Researcher: A site made largely of helices, with greasy side chains lying among charged ones, asks a binder to bury hydrocarbon without stranding a charge. The target is a flagellar biosynthesis/type III secretory pathway chaperone from Rhodospirillales.

Target sequence: MTSDSAQVADLLKITSRLIEVLEREIVMLRAMKPSEMQSLQHDKIVLAAAYESAIKALESDPAAASAITPAVRAELRDVTERFHRVLAANERALRATKEATNRLLKHIVAEVEKQQRGPGTYGPDSAVRAAAVPTQRRAVSVTLDQRL

Starting minibinder: SEEEEEEDEAEEEEDDKTLKELRKLLEKLKKMAKPGESVKPAMEKVEVLIFLVEPPKFVRRLRQILRRLIRAAEESEDEKKKKKKKKKRQ

Predicted structure:
């Protein structure tokens, strides 16, 4: 009985912490700082494990689930619905950042592969490649501006 | 919902494919690397992408757990309704 009430209180707290971490992650993604999200990943893993453990504890104790008052049940539903919305928003932000980073990566990899193969049959990008190597970007920057 | 589950499964499959390709690309870049070689910025971008692909799997895991909780609550309410019906028929 007493430990069952503590389990529900823990679930509410854990869910709120997950929401907070996911919201902070969204802010970092929108600020174009995905590499800074590394500090949040440990918290996400720990909180997800705690969330699953709290759910399993409630499932193994039907009396605890039956003892949840209507007021606490409403709190759980409200927090769970917010959690669902924040999860969806976080996933959208991750997808958008992933797509933008992937486009940049493809460009970088294509330049690296050109350097490995040499100019061979492709001469038209020699000026761009030369600009990437030498420090005299001024002359090639004028060329790049024309492409903008 | 059934549409939500279908989207999750398709996205998970695409993310798994993407992660596999990113790990292959990272290994390729490692083979191209020489001391002081300029491939390091590309390797860093690949590592960032791998990092970004893994959180969607993690978010989907949390969503799966949430859906299980909601389903279990619905089943408990159905059992209460069955017991009430039995008592009324008595």
């Amino acid at each position: 009985m007493t430990s069952d009430s503590a389990q529900v209180a823990d679930l509410l707290k854990i869910t709120s912490r997950l929401i907070e971490v996911l919201e902070r992650e969204i802010v970092m993604l929108r600020a174009m700082k995905p590499s800074e999200m590394q500090s949040l990943q440990h918290d996400k893993i720990v909180l997800a494990a705690a969330y699953e453990s709290a759910i399993k504890a409630l499932e193994s104790d039907p009396a605890a689930a039956s003892a949840i008052t209507p007021a606490v049940r409403a709190e759980l539903r409200d927090v769970t619905e917010r959690f669902h919305r924040v999860l969806a928003a976080n996933e959208r932000a991750l997808r958008a950042t992933k797509e933008a980073t992937n486009r940049l990566l493809k460009h970088i990899v294509a330049e690296v592969e050109k350097q490995q193969r040499g100019p061979g049959t492709y001469g038209p990008d020699s000026a761009v490649r030369a600009a990437a190597v030498p420090t005299q970007r001024r002359a090639v920057s004028v060329t790049l501006d024309q492409r903008l | 919902s059934e549409e939500e589950e279908e989207e999750d499964e398709a996205e998970e499959e695409e993310d798994d494919k993407t992660l596999k390709e990113l790990r292959k690309l990272l290994e390729k870049l490692k083979k191209m690397a020489k001391p002081g070689e300029s491939v390091k910025p590309a390797m860093e971008k690949v590592e960032v992408l791998i990092f970004l692909v893994e959180p969607p799997k993690f978010v989907r895991r949390l969503r799966q757990i949430l859906r299980r909780l909601i389903r279990a609550a619905e089943e408990s309410e159905d059992e209460k309704k069955k017991k009430k019906k039995k008592k009324k028929r008595q």

Modeller: The binder lays its second helix along the site, while its first adds salt bridges and some nonpolar contact. All structures and binding effects here are computed estimates that only experiments could confirm.

Researcher: The first trial edits the binder with arginine in place of Lys45 and tryptophan in place of Phe58. What happens?

Modeller: Predicted binding is greatly reduced. Lys45 originally rests against target Ile108, and Phe58 against target Lys44, Ile45 and Ala48. The edited binder cannot be placed reliably, so its contacts are unknown. The larger indole may crowd the site, but either edit could be responsible.

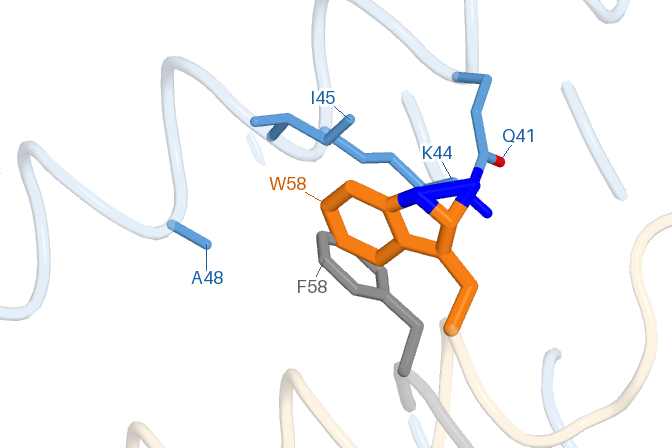
Tryptophan in place of Phe58 near target Lys44, Ile45 and Ala48, with the old side chain gray, the new orange and the target blue. Throughout, dashed lines are the polar contacts of just the one model drawn; the discussion ignores those that don't recur across predictions.

Researcher: What about asparagine in place of Lys28, in the binder's first helix?

Modeller: It is predicted to be neutral. The lysine's salt bridge to target Glu113 goes, and asparagine finds no lasting partner. That bridge seems dispensable, though other contacts also change.

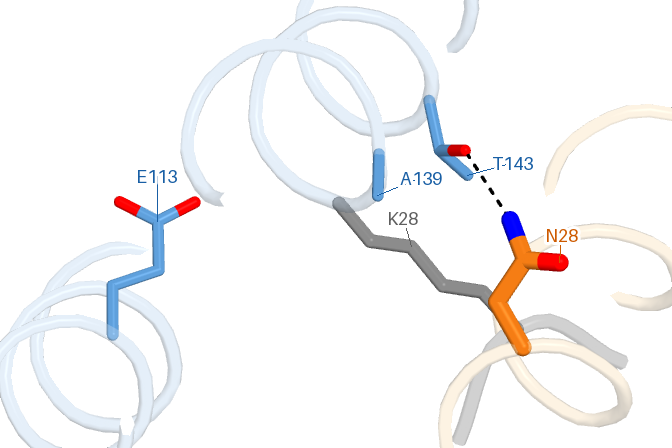
Asparagine in place of Lys28, with target Glu113.

Researcher: And leucine in place of Ile65, in the second helix?

Modeller: Predicted binding is greatly improved, and this becomes the parent, the design that further edits build on. Isoleucine touches target Tyr51, Glu52 and Ile55; leucine keeps Tyr51 and Glu52. Nearby, binder Leu62 now reaches target Leu18. Leucine branches farther from the backbone and suits helices better, so it may seat this stretch more comfortably, although its own contacts don't explain the gain.

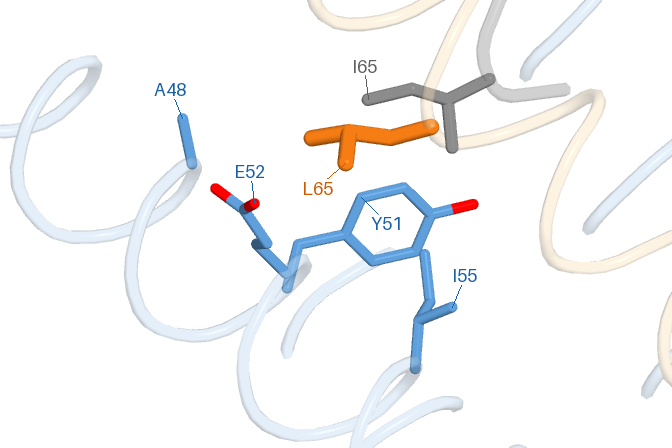
Leucine in place of Ile65, beside target Tyr51, Glu52 and Ile55.

Researcher: Suppose asparagine goes in place of both Lys28 and Leu65.

Modeller: That is expected to be a much weaker binder. Position 28 has no stable contact either way. Asn65 still meets target Tyr51 and Glu52, but puts a polar amide where hydrocarbon was. It is the likelier cause, since the edit at 28 was neutral on the earlier parent.

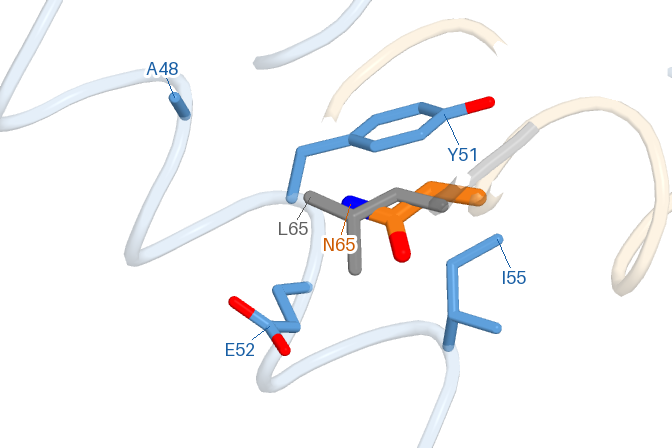
Asparagine in place of Leu65, beside target Tyr51 and Glu52.

Researcher: How about valine in place of Leu26, with histidine in place of Arg63?

Modeller: The pair is computed to be strongly unfavorable, with no dependable binding arrangement. In the parent, Arg63 forms a salt bridge with target Glu91, which the shorter, mostly uncharged histidine would struggle to keep. Leu26 makes no regular target contact but might support the binder's fold. The effects can't be separated.

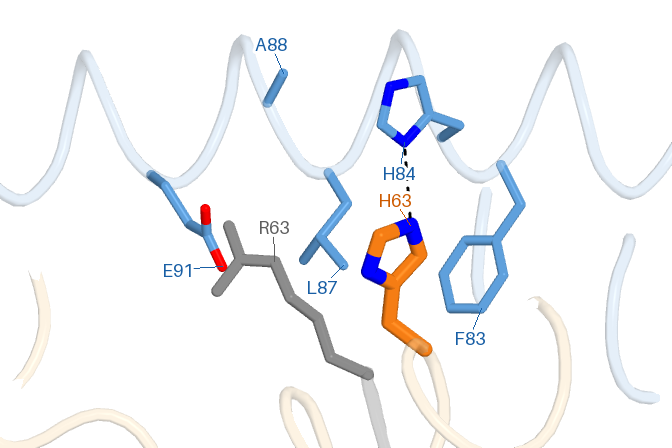
Histidine in place of Arg63, near target Leu87 and Glu91.

Researcher: Next comes glutamine in place of Val48, with serine in place of Leu65.

Modeller: This is far inferior by the score. Val48 nestles against target Pro34 and Thr101, which glutamine only grazes. Ser65 touches target Tyr51 and Ile55 with little surface to bury, and binder Leu62 loses target Leu87. Both edits trade hydrocarbon for a polar group, and either may be costly.

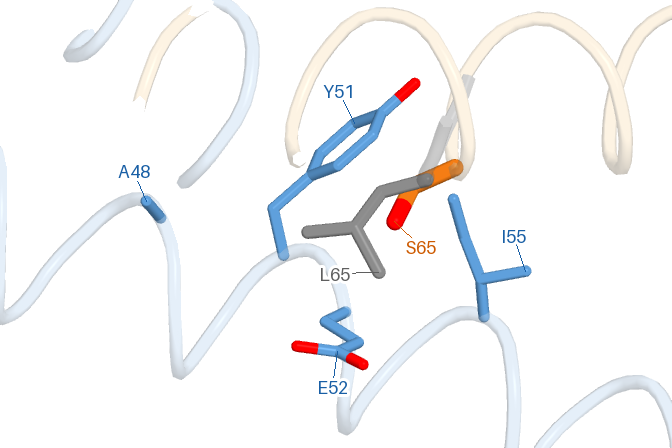
Serine in place of Leu65, beside target Tyr51 and Ile55.

Researcher: What does isoleucine in place of Leu62 do?

Modeller: Predicted binding is essentially unchanged. Isoleucine keeps target Ala48, Phe83 and Leu87 but loses target Leu18. This hydrophobic pocket apparently tolerates a different branching pattern. The parent keeps leucine.

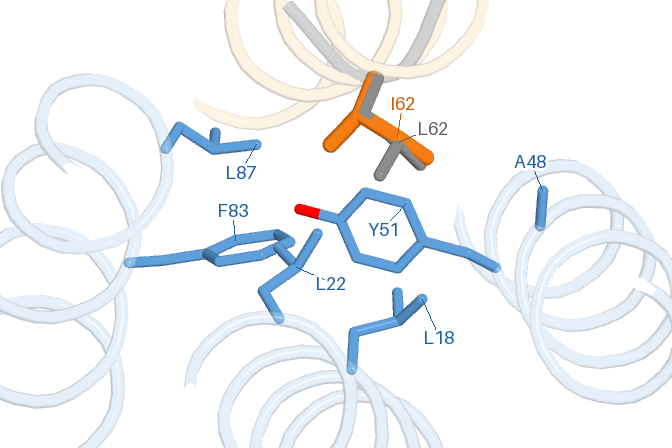
Isoleucine in place of Leu62, among target Leu18, Ala48, Phe83 and Leu87.

Researcher: And asparagine in place of Leu19, with valine in place of Ser38?

Modeller: Together they are predicted to be highly deleterious. Leu19 has no persistent target contact, whereas Asn19 hydrogen-bonds to target Lys98. Ser38, in a loop, brushes target Val112 and Gln115, and valine loses even that. The binder shifts, and its Lys45 leaves target Thr101, Leu104 and Leu105. The new hydrogen bond seems not to repay the lost packing, whichever edit causes the movement.

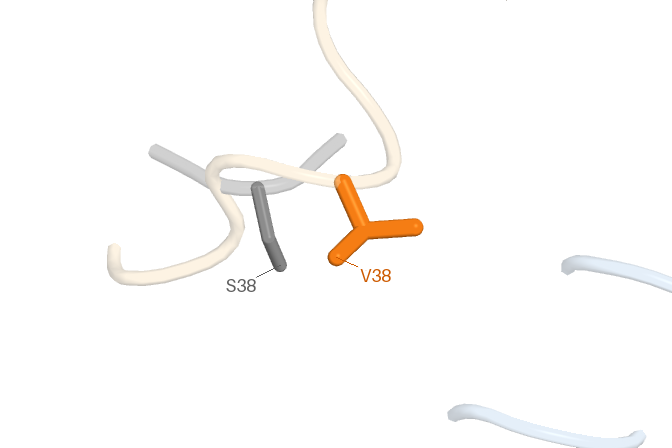
Valine in place of Ser38, with the old binder laid onto the new pose and no target residue close enough to draw.

Researcher: What about glutamate in place of Thr18, with glutamine in place of Pro55?

Modeller: Predicted binding is improved, and both edits enter the parent. Thr18 has no regular partner, while Glu18 forms a salt bridge with target Lys98. Gln55 keeps proline's contacts with target Met37 and Leu94 and adds a hydrogen bond to target Lys44. Polar pairing thus arrives with the packing preserved, and removing a proline may also ease the helix. Neither edit can take the credit alone.

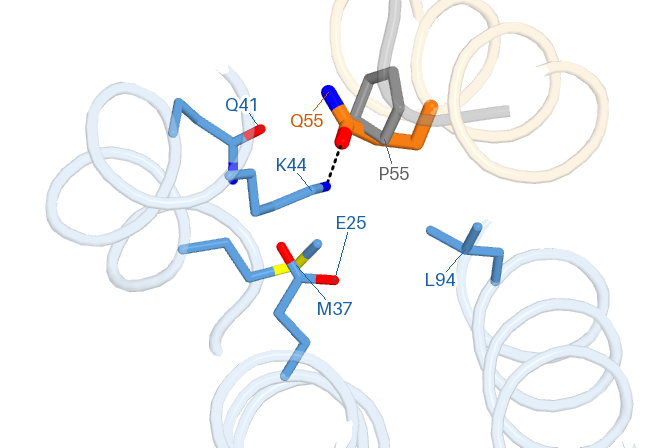
Glutamine in place of Pro55, with target Met37, Lys44 and Leu94.

Researcher: Farther along that helix, what of glycine in place of Ser76 and threonine in place of Lys81?

Modeller: The combination is predicted to be neutral. Ser76 touches target Ala65 and hydrogen-bonds to target Arg73; glycine instead bonds through its backbone to target Ser66. Position 81 stays uninvolved. Binder Lys80 loses its hydrogen bonds but also escapes the like charge of Arg73, so the changes may cancel.

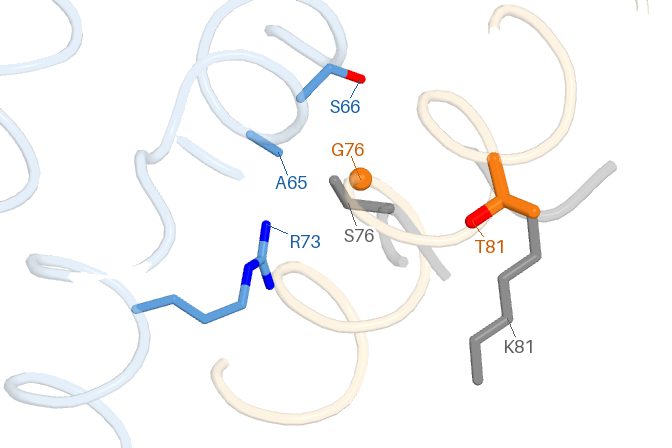
Glycine in place of Ser76 and threonine in place of Lys81, with target Ala65, Ser66 and Arg73.

Researcher: And glycine in place of Ser76, with arginine in place of Lys80?

Modeller: Predicted binding stays about level. Gly76 only skims serine's partners. Lys80 hydrogen-bonds to the backbone of target Ser66 and Ile68, which arginine merely brushes. These bonds probably contribute little, perhaps because water competes for them.

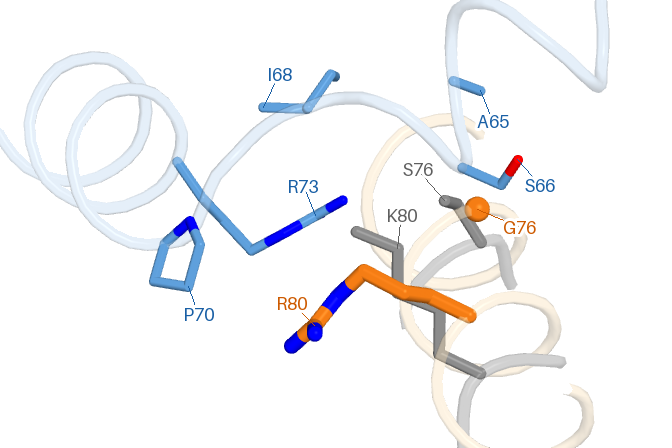
Arginine in place of Lys80 and glycine in place of Ser76, near target Ser66, Ile68 and Arg73.

Researcher: Does arginine in place of Glu79 matter?

Modeller: It is computed to be neither favorable nor unfavorable. Glutamate makes glancing contact with target Ser66, while arginine leans on target Pro62. Neither forms a salt bridge with the target, which may explain why reversing the charge is tolerated.

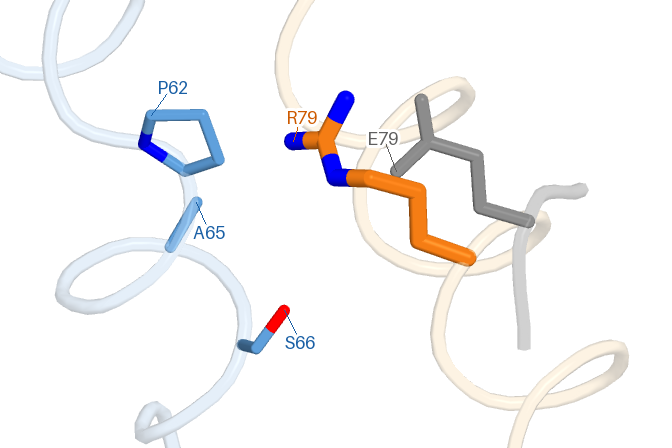
Arginine in place of Glu79, near target Pro62 and Ser66.

Researcher: What about leucine in place of Ala73?

Modeller: Binding is expected to be about the same. The backbone hydrogen bond to target Arg73 persists, and leucine adds contact with target Leu76. Meanwhile, binder Lys45 and Val48 lose target Thr101, possibly offsetting the extra burial.

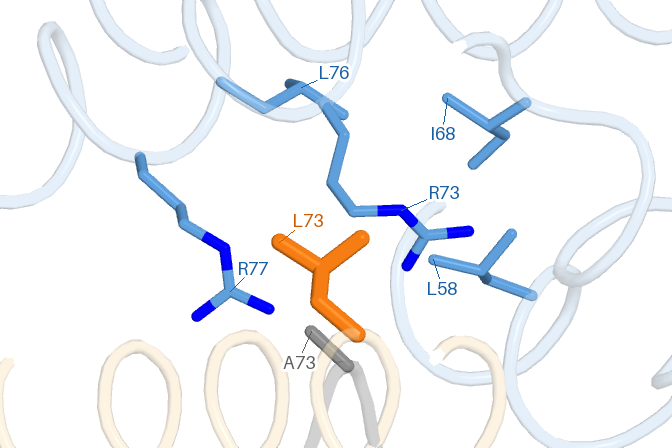
Leucine in place of Ala73, beside target Arg73 and Leu76.

Researcher: And arginine in place of Lys80 on its own?

Modeller: That edit is predicted to be neutral. Arginine gives up the hydrogen bonds to the target's backbone, but still lies against target Ser66 and keeps a positive charge near target Arg73. Again, those bonds look optional.

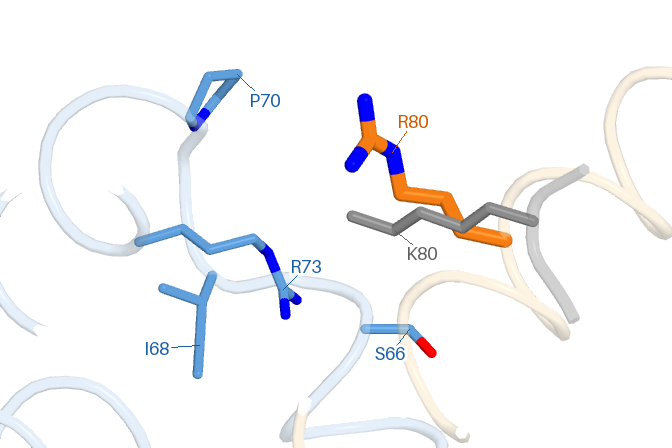
Arginine in place of Lys80, near target Ser66, Ile68 and Arg73.

Researcher: Back in the first helix, what does serine in place of Glu21 do?

Modeller: It leaves predicted binding much as it is. Neither side chain consistently reaches the target, so the removed charge has no partner there to lose.

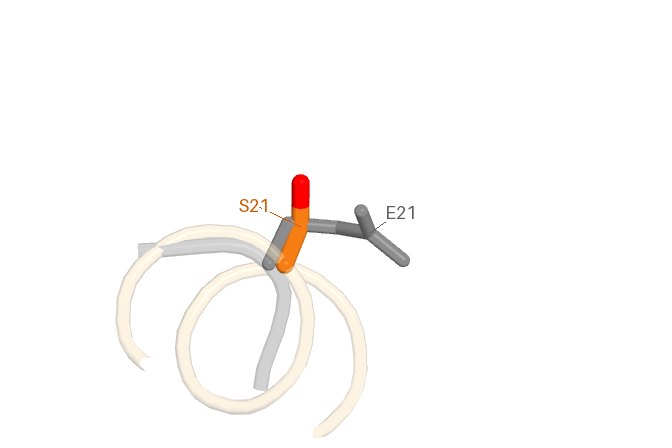
Serine in place of Glu21, with no target residue close enough to draw.

Researcher: And phenylalanine in place of Leu62?

Modeller: It is comparable to the parent by the score. The ring meets the same target residues, Leu18, Ala48, Phe83 and Leu87, while binder Phe58 loses Ala48 and binder Val59 loses Leu87. The pocket seems to accept extra bulk by displacing neighbouring contacts, without net gain.

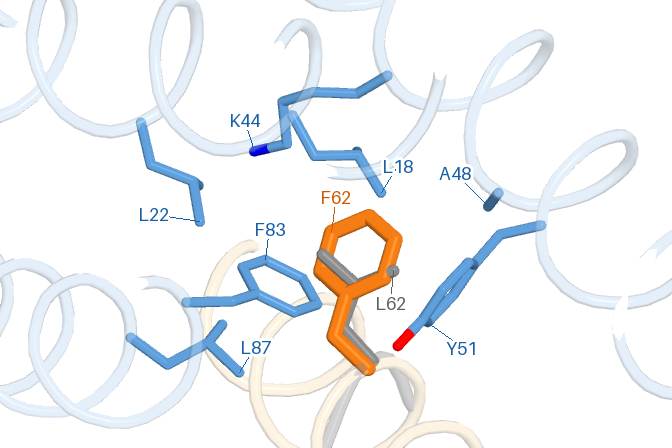
Phenylalanine in place of Leu62, among target Leu18, Ala48, Phe83 and Leu87.

Researcher: Which design comes out best overall?

Modeller: The one with leucine in place of Ile65, glutamate in place of Thr18 and glutamine in place of Pro55. It is expected to be a much stronger binder than the start, and its interface is modelled with confidence.

Final sequence: SEEEEEEDEAEEEEDDKELKELRKLLEKLKKMAKPGESVKPAMEKVEVLIFLVEQPKFVRRLRQLLRRLIRAAEESEDEKKKKKKKKKRQ

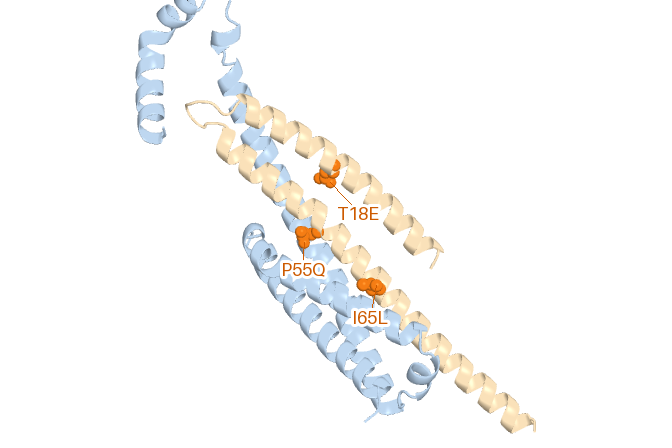
The final complex, with the target pale blue, the binder pale orange and side chains that differ from the start as orange spheres.

Researcher: So what does this target want from a binder?

Modeller: The predictions favor a long helix with a hydrophobic face, carried by binder Val48, Leu49, Phe51, Leu52, Phe58, Leu62, Leu65, Leu66 and Leu69, though several of these are never varied. The clearest preference is leucine at binder position 65, against target Tyr51 and Glu52. At binder position 62, leucine, isoleucine and phenylalanine serve about equally.

Around that face, the predictions favor polar partners that preserve packing: binder Glu18 for target Lys98 together with binder Gln55 for target Lys44. The best design also retains binder Arg61, Arg63 and Arg68 opposite the target's glutamates. The edits tried at binder positions 21 and 28, and from 73 onward, offer little on their own or paired with each other.

The predictions argue against polar residues at binder position 65 and suggest caution over polarity at 48, extra bulk at 58 and losing arginine at 63, though each of these warnings rests on paired edits.